Student: What surface does this nanobody cover? Its target is a Desulfosarcina protein containing a signal transduction histidine kinase dimerisation/phosphoacceptor domain.

Target: MVPEATKALSEKQVVTHEFVNSLTSVRSLSALLADYPGLDAGDRNRFINIVRDETERLVRLMDRLNVVTETTA

Starting nanobody: EVQLVESGGGVVQPGRSLRLSCAASGFTISDSYMHWVRQAPGKGLEWIGNINSRGLIIYNPSLKSLVTISRDDSTNTLYLQMNSLRAEDTAIYYCAREEFFEFGSYYWGKGTLVTVSS

A model of the two together, with the target as the first chain:
Amino acid sequence: MVPEATKALSEKQVVTHEFVNSLTSVRSLSALLADYPGLDAGDRNRFINIVRDETERLVRLMDRLNVVTETTA
Amino acid sequence: EVQLVESGGGVVQPGRSLRLSCAASGFTISDSYMHWVRQAPGKGLEWIGNINSRGLIIYNPSLKSLVTISRDDSTNTLYLQMNSLRAEDTAIYYCAREEFFEFGSYYWGKGTLVTVSS
């Protein structure tokens, strides 16, 4: 029988990894937008939309992290 | 013991294509945020692109028509395909892993030299 604490720690590590991955994407794209002011409109809009999507993902990942930590109590 | 070993560099004629490899050991490349970077003689580092753990690939807009990044999870290897090479693409090419919990920190490979010359 697998302890609930072990299961929750594995899920917390997965959620944390996904969080860092999305945050890194936001940082990278933000730097590109700042460093390349001559981007064509299509590329600029695509990068902005990815930043928006990754930011919304970060919000959902924070909620999952809270749920995971509460289930180990 | 994280290691990154680039290979596939050499002397190529202008207009030709070349595929670089980055063999990773000590970690799983598909769980990582990986980059390709190059440094031309006498110049600073130029970022080429990256691939995140979900497979999202972002290219330097100045290079997007020249390069393709891919990875092979079964061999734990990152690739950089370069097409229509020009003399200005002569550089040392590095792969790098961004540290999981230390933003802005990288593990770098030794680099592989690409010389585009007639």

Tutor: It covers a mostly helical face, running from polar His17, Asn21 and Ser25 to hydrophobic Leu29, Leu32 and Ile50, with acidic Asp43 and Glu54 alongside. All structures and outcomes here are computed predictions, judged at the interface rather than measured. Numbering is sequential along each chain, not by an antibody scheme.

Student: How does the binder mutation Tyr33→Val affect binding?

Tutor: Favourably: predicted binding improves greatly. In CDR1, tyrosine lies against target Thr24 and hydrogen bonds to Ser25, whereas valine nestles against Val20, Asn21 and Thr24. Binder Arg54 also gains a salt bridge to target Glu18, though binder Phe101 leaves Thr16. The smaller side chain probably lets the helix seat better. This variant becomes the parent sequence, the best so far, on which further mutations are made and judged.

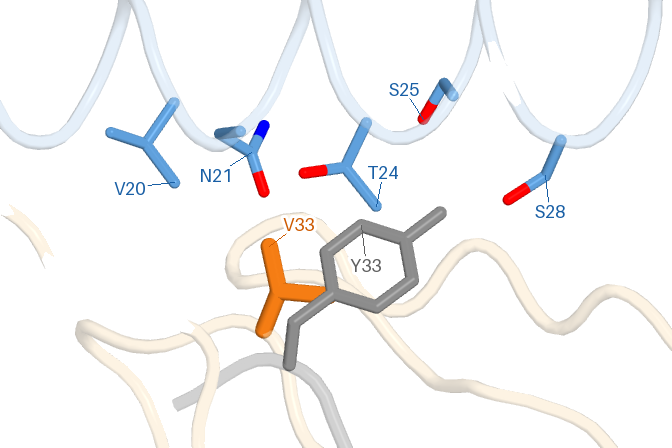
Tyr33→Val is shown near target Val20, Asn21, Thr24 and Ser25, with the old side chain gray, the new one orange and target residues blue. Dashes in these pictures mark polar contacts in a single prediction; the discussion ignores those that don't recur across predictions.

Student: Is Arg54→Ala + Phe103→His an upgrade over the parent sequence?

Tutor: No, it's a large predicted downgrade. Arg54 in CDR2 forms salt bridges with target Glu18 and Glu54, while Phe103 in CDR3 rests on Leu23, Thr24 and Arg27. The variant cannot be placed reliably, so its contacts are unknown, but removing both charge pairing and a hydrophobic ring is plausibly costly.

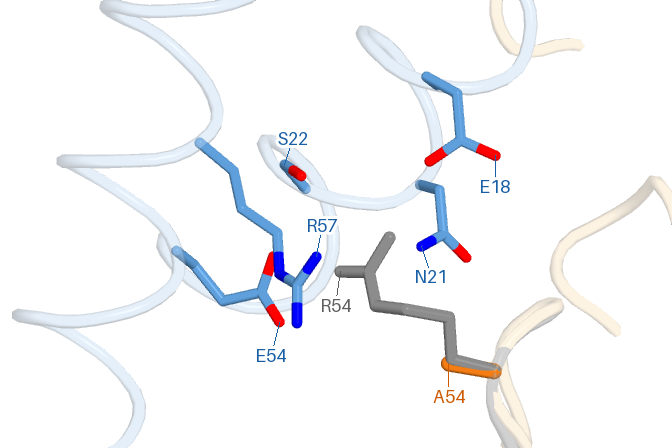
Arg54→Ala is overlaid on the earlier design's pose, near target Glu18, Glu54 and Arg57.

Student: Would Asp31→Ile + Tyr106→Arg be a stronger or a weaker candidate?

Tutor: Stronger, the prediction suggests, and both mutations join the parent sequence. Asp31 in CDR1 only grazes target His17; isoleucine packs against it and makes a backbone hydrogen bond to Asn21. In CDR3, Tyr106 gives up a hydrogen bond to target Arg27, and arginine finds no lasting partner. The contacts point toward position 31, but the pair doesn't isolate it.

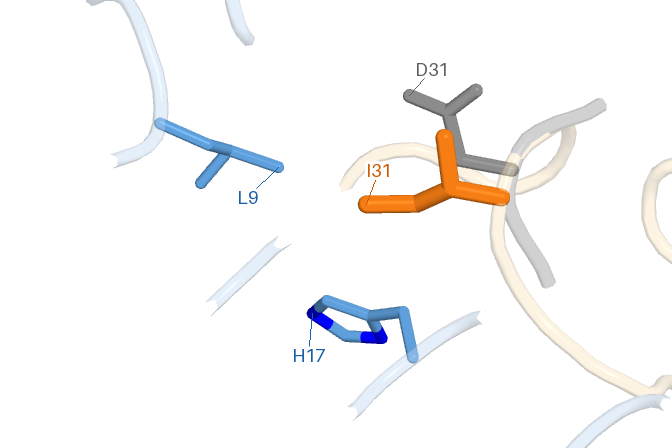
Asp31→Ile is shown beside target Leu9 and His17.

Student: Give a verdict on Arg54→His: tighter, looser, or the same?

Tutor: Looser, as modelled. Histidine hydrogen bonds to target Glu18 but loses the salt bridges and the packing against Arg57, and binder Ile31 loses its bond to Asn21. Arginine's reach and charge seem to suit this acidic patch, despite the target's positive Arg57 nearby.

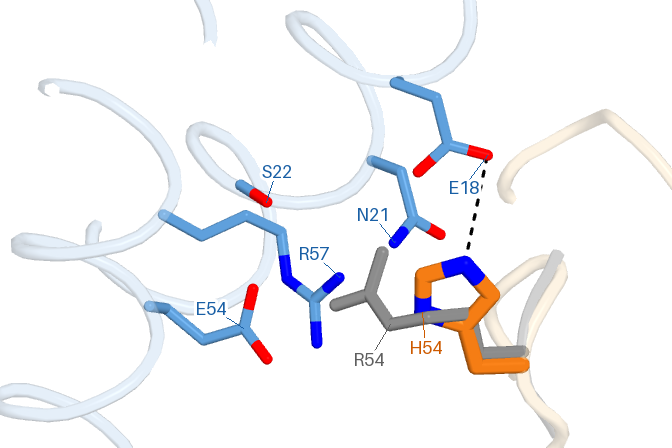
Arg54→His is shown with target Glu18, Glu54 and Arg57.

Student: Characterise the effect of Arg54→Ala + Phe103→His on the current parent sequence.

Tutor: Unfavourable: predicted binding suffers. Ala54 has no salt bridges and only brushes target Asn21, while His103 lets go of the patch around Leu23 and Arg27. The nanobody shifts, and its Phe100 takes over that patch, apparently without making up the loss.

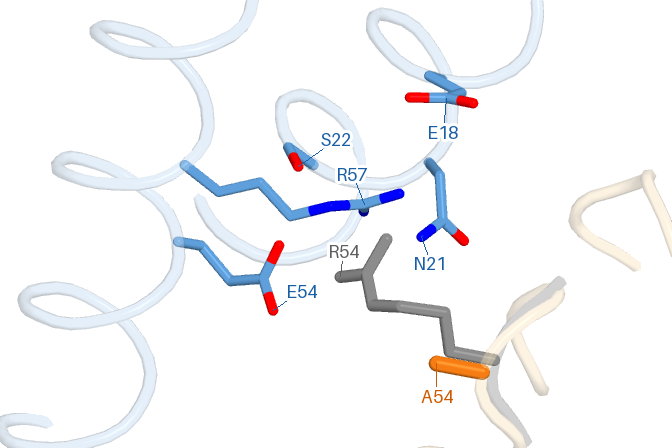
Arg54→Ala is shown with target Glu18, Asn21, Glu54 and Arg57.

Student: Is Phe100→Asn + Gly104→Trp an upgrade?

Tutor: No, it's a predicted downgrade. Phe100 in CDR3 covers target Thr16, His17 and Val20, of which asparagine keeps only His17. Gly104 skims target Arg27, but tryptophan settles on nothing, and binder Phe103 loses Thr24. The added bulk may disturb the loop.

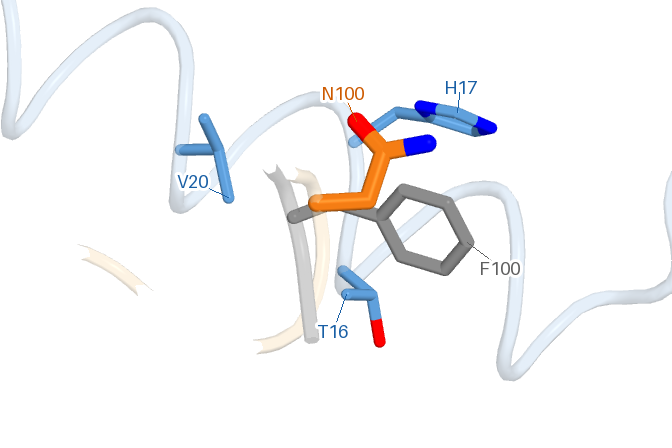
Phe100→Asn is shown beside target Thr16, His17 and Val20.

Student: Would Phe100→Pro + Phe101→Tyr be stronger or weaker?

Tutor: Stronger, by prediction, and both mutations enter the parent sequence. Proline keeps only target His17, but Tyr101 now leans on Thr16, where Phe101 has no stable contact. Since asparagine also keeps His17, that contact can't explain the difference. Proline may stiffen CDR3, tyrosine may supply useful packing, or both.

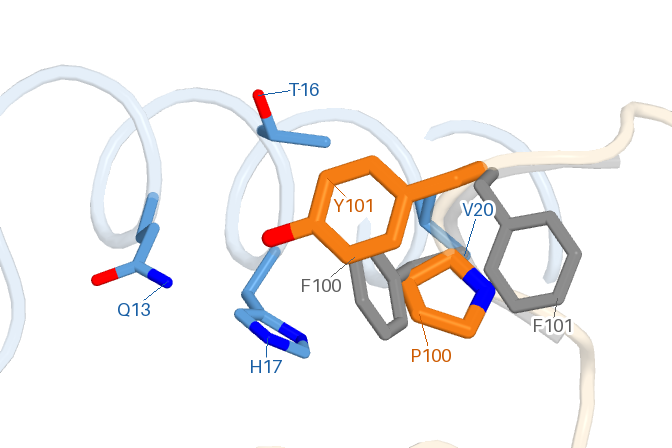
Phe100→Pro + Phe101→Tyr is shown with target Gln13, Thr16, His17 and Val20.

Student: Tighter, looser, or the same for Ile31→Leu + Val33→Phe?

Tutor: Much looser, as computed. Leu31 hardly reaches target His17 and loses the backbone bond to Asn21. Phe33 adds contact with target Ser25, but binder Asn50 and Asn52 lose their hydrogen bonds to Ser28 and Ser25. Despite new contacts elsewhere, a ring at 33 may wedge these polar partners apart.

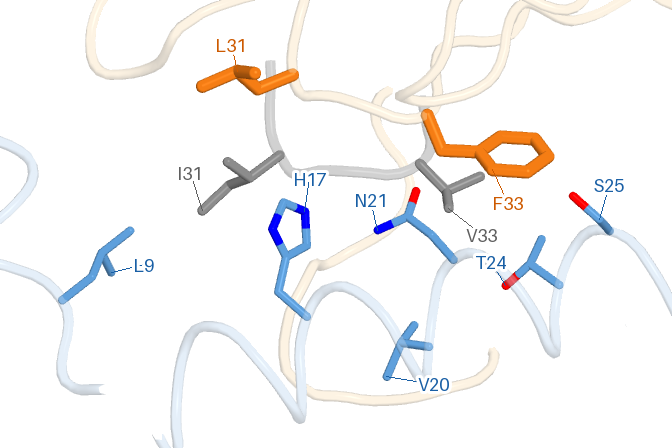
Ile31→Leu + Val33→Phe is shown with target His17, Asn21, Thr24 and Ser25.

Student: What is the effect of Ile31→Leu + Tyr101→Thr?

Tutor: Unfavourable: modelled binding suffers. Leucine trades isoleucine's packing on target His17 and bond to Asn21 for a backbone hydrogen bond to His17. The shorter Thr101 scarcely reaches target Thr16. Either loss could matter.

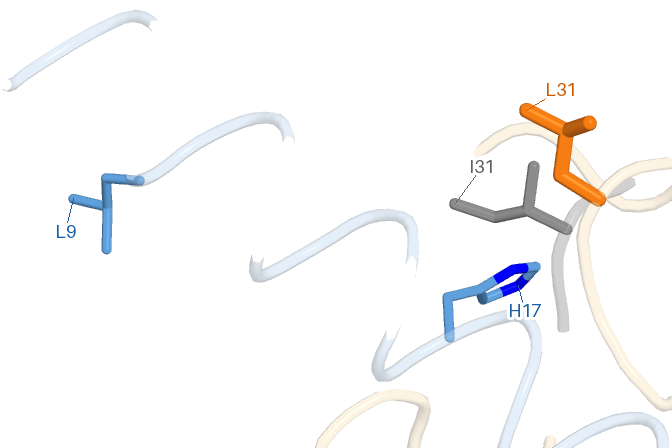
Ile31→Leu is shown beside target Leu9 and His17.

Student: Does Ser32→Tyr + Glu98→Asn upgrade the parent sequence?

Tutor: No, it's a computed downgrade. Both original residues touch the target only lightly. Tyr32 in CDR1 now meets target His17, and Asn98 in CDR3 hydrogen bonds to Thr24, but binder Ile31 loses its bond to Asn21. The new contacts may come at the expense of a better existing fit.

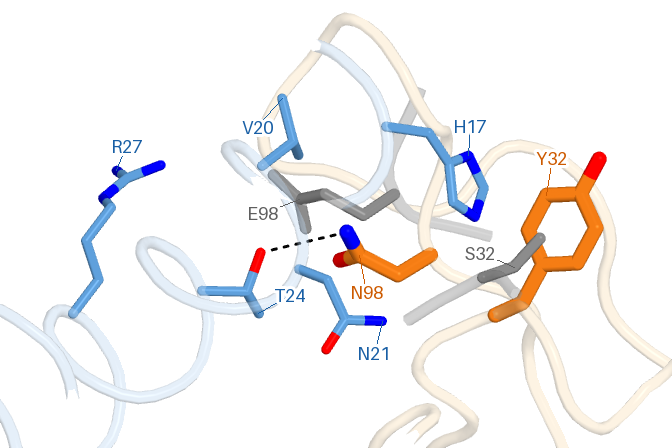
Ser32→Tyr + Glu98→Asn is shown with target His17, Asn21, Thr24 and Arg27.

Student: Is Ser32→His + Ser53→Leu a stronger or a weaker candidate?

Tutor: Far weaker, the prediction says. His32 gains packing against target His17, and Leu53 in CDR2 against Glu18 and Asn21. However, leucine keeps only the backbone bond to Asn21, losing the one from serine's hydroxyl, and binder Ile31 loses its bond there too. Covering an amide while removing its partners is probably costly.

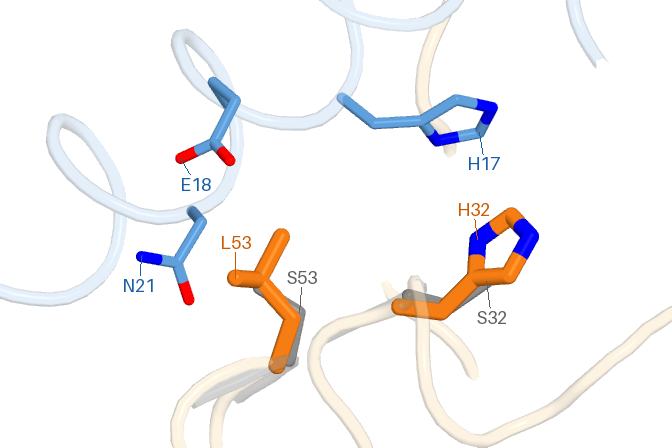
Ser32→His + Ser53→Leu is shown with target His17, Glu18 and Asn21.

Student: What's the verdict on Glu98→Leu + Gly104→Trp?

Tutor: Much looser binding is expected. Glu98 skims target Val20, Thr24 and Arg27, and Gly104 skims Arg27; neither replacement holds a contact. Binder Pro100 also comes off His17, and Phe103 off Leu23, suggesting a distorted CDR3.

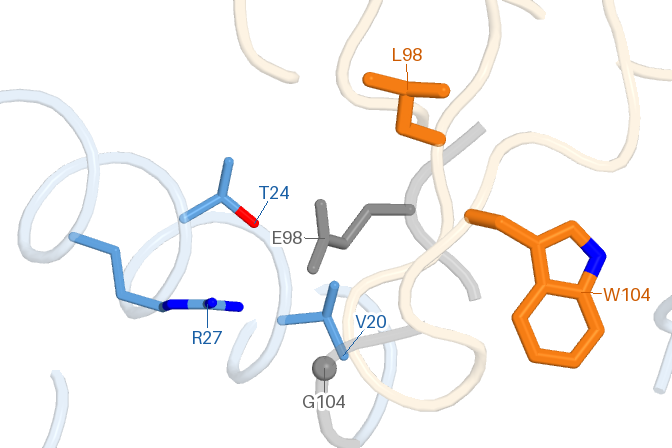
Glu98→Leu + Gly104→Trp is shown with target Val20, Thr24 and Arg27.

Student: How would you characterise Ile31→Asp + Ile58→Leu?

Tutor: Very unfavourable: predicted binding suffers greatly. Asp31 makes a backbone bond to target His17 but loses the packing there and the bond to Asn21. In CDR2, Ile58 spans target Ser25 and Leu29, whereas leucine keeps only Leu29. Side-chain shape may matter at both sites.

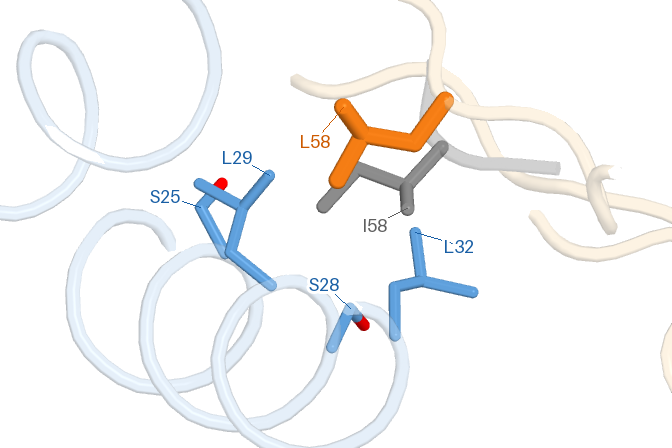
Ile58→Leu is shown with target Ser25, Ser28, Leu29 and Leu32.

Student: Is Glu98→Ala + Glu99→Ile an upgrade?

Tutor: No, it's a large predicted downgrade. Ala98 retains only a faint contact with target Val20, and Ile99 loses Glu99's faint contact with it. Such small changes in contact don't explain so large a drop.

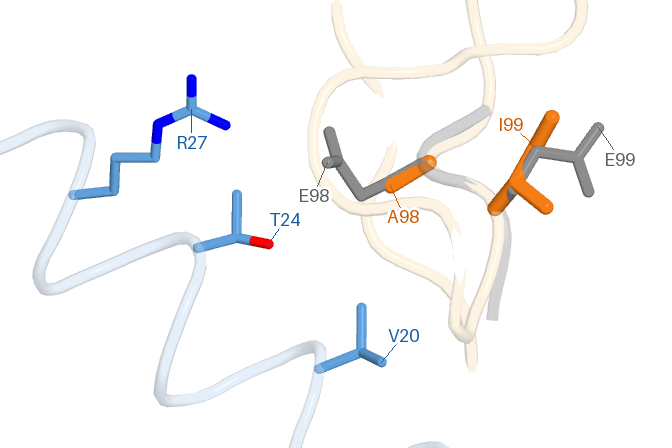
Glu98→Ala + Glu99→Ile is shown with target Val20, Thr24 and Arg27.

Student: Would Val33→Phe + Phe103→Ile be stronger or weaker?

Tutor: Weaker, as modelled. Ile103 keeps target Leu23 but loses Arg27. Phe33 again reaches target Ser25, while binder Ile31 loses its hold on His17 and Asn21, and binder Asn52 its packing on Asn21. Crowding at 33 and reduced coverage at 103 could both contribute.

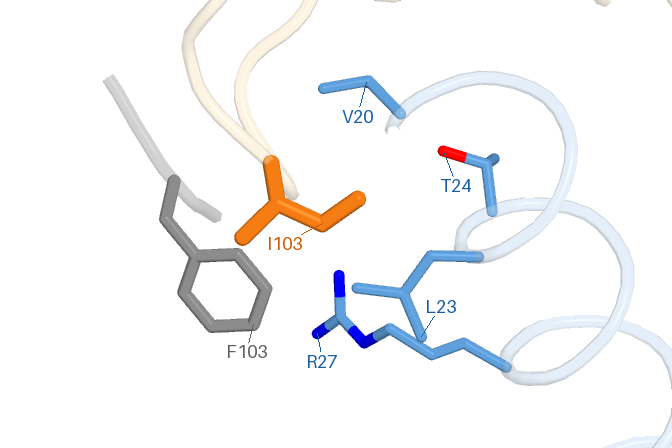
Phe103→Ile is shown with target Val20, Leu23, Thr24 and Arg27.

Student: Give a verdict on Ile31→Val: tighter, looser, or the same?

Tutor: About the same, by prediction, so the parent sequence keeps isoleucine. Valine preserves the packing on target His17 and the backbone bond to Asn21, and adds contact with Leu9. Both side chains branch at the beta carbon, which may be what suits this site.

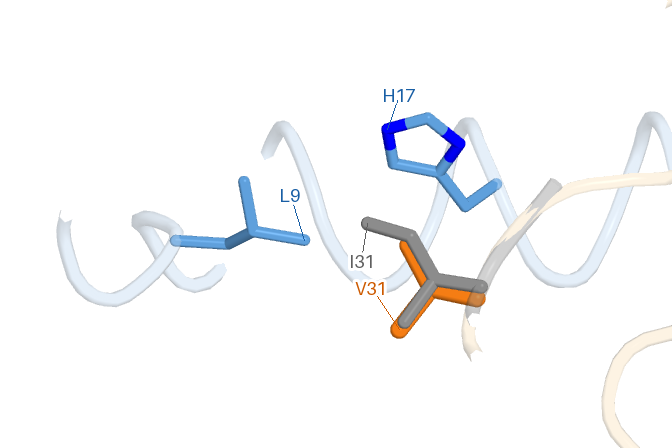
Ile31→Val is shown beside target Leu9 and His17.

Student: Which design comes out best overall?

Tutor: The one carrying Asp31→Ile + Tyr33→Val + Phe100→Pro + Phe101→Tyr + Tyr106→Arg. It is predicted to bind far better than the starting nanobody, with a confidently modelled interface.

Its sequence is: EVQLVESGGGVVQPGRSLRLSCAASGFTISISVMHWVRQAPGKGLEWIGNINSRGLIIYNPSLKSLVTISRDDSTNTLYLQMNSLRAEDTAIYYCAREEPYEFGSRYWGKGTLVTVSS

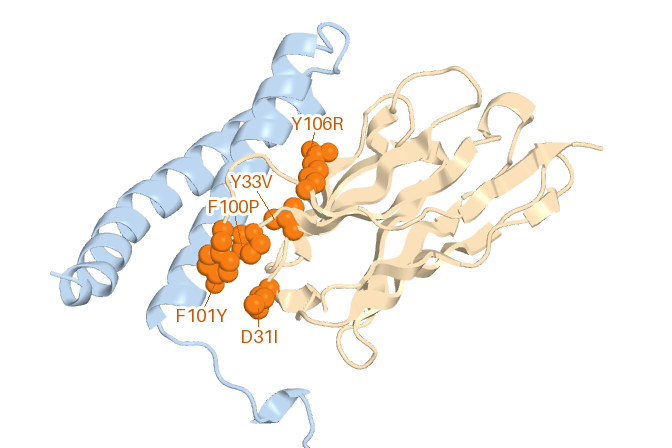
The whole final complex is shown with the target pale blue, the binder pale orange and side chains that differ from the start as orange spheres.

Student: So what does this target want from a binder?

Tutor: The predictions favour compact, beta-branched hydrophobic residues in CDR1: isoleucine or valine at 31 against target His17, and valine at 33 against Asn21 and Thr24. In CDR2, they favour a long, positive Arg54 facing target Glu54, and small polar side chains at 50, 52 and 53 that hydrogen bond to target Ser28, Ser25 and Asn21.

Packing comes from binder Ile58 on target Ser25 and Leu29, Pro100 on His17, Tyr101 on Thr16, and Phe103 on Leu23 and Arg27, although these preferences rest on paired mutations. The unmutated framework contributes too, with Trp47 and Pro61 on target Leu32, Asn60 bonding to Tyr36, and Lys64 pairing with Asp43.

The predictions argue against an aromatic ring at 33 or replacing Arg54. Less directly, they discourage leucine or aspartate at 31, bulk at 32, 53 or 104, and removing the glutamates at 98 and 99. Extra packing appears to be a poor trade when it disrupts the hydrogen bonds around target Asn21.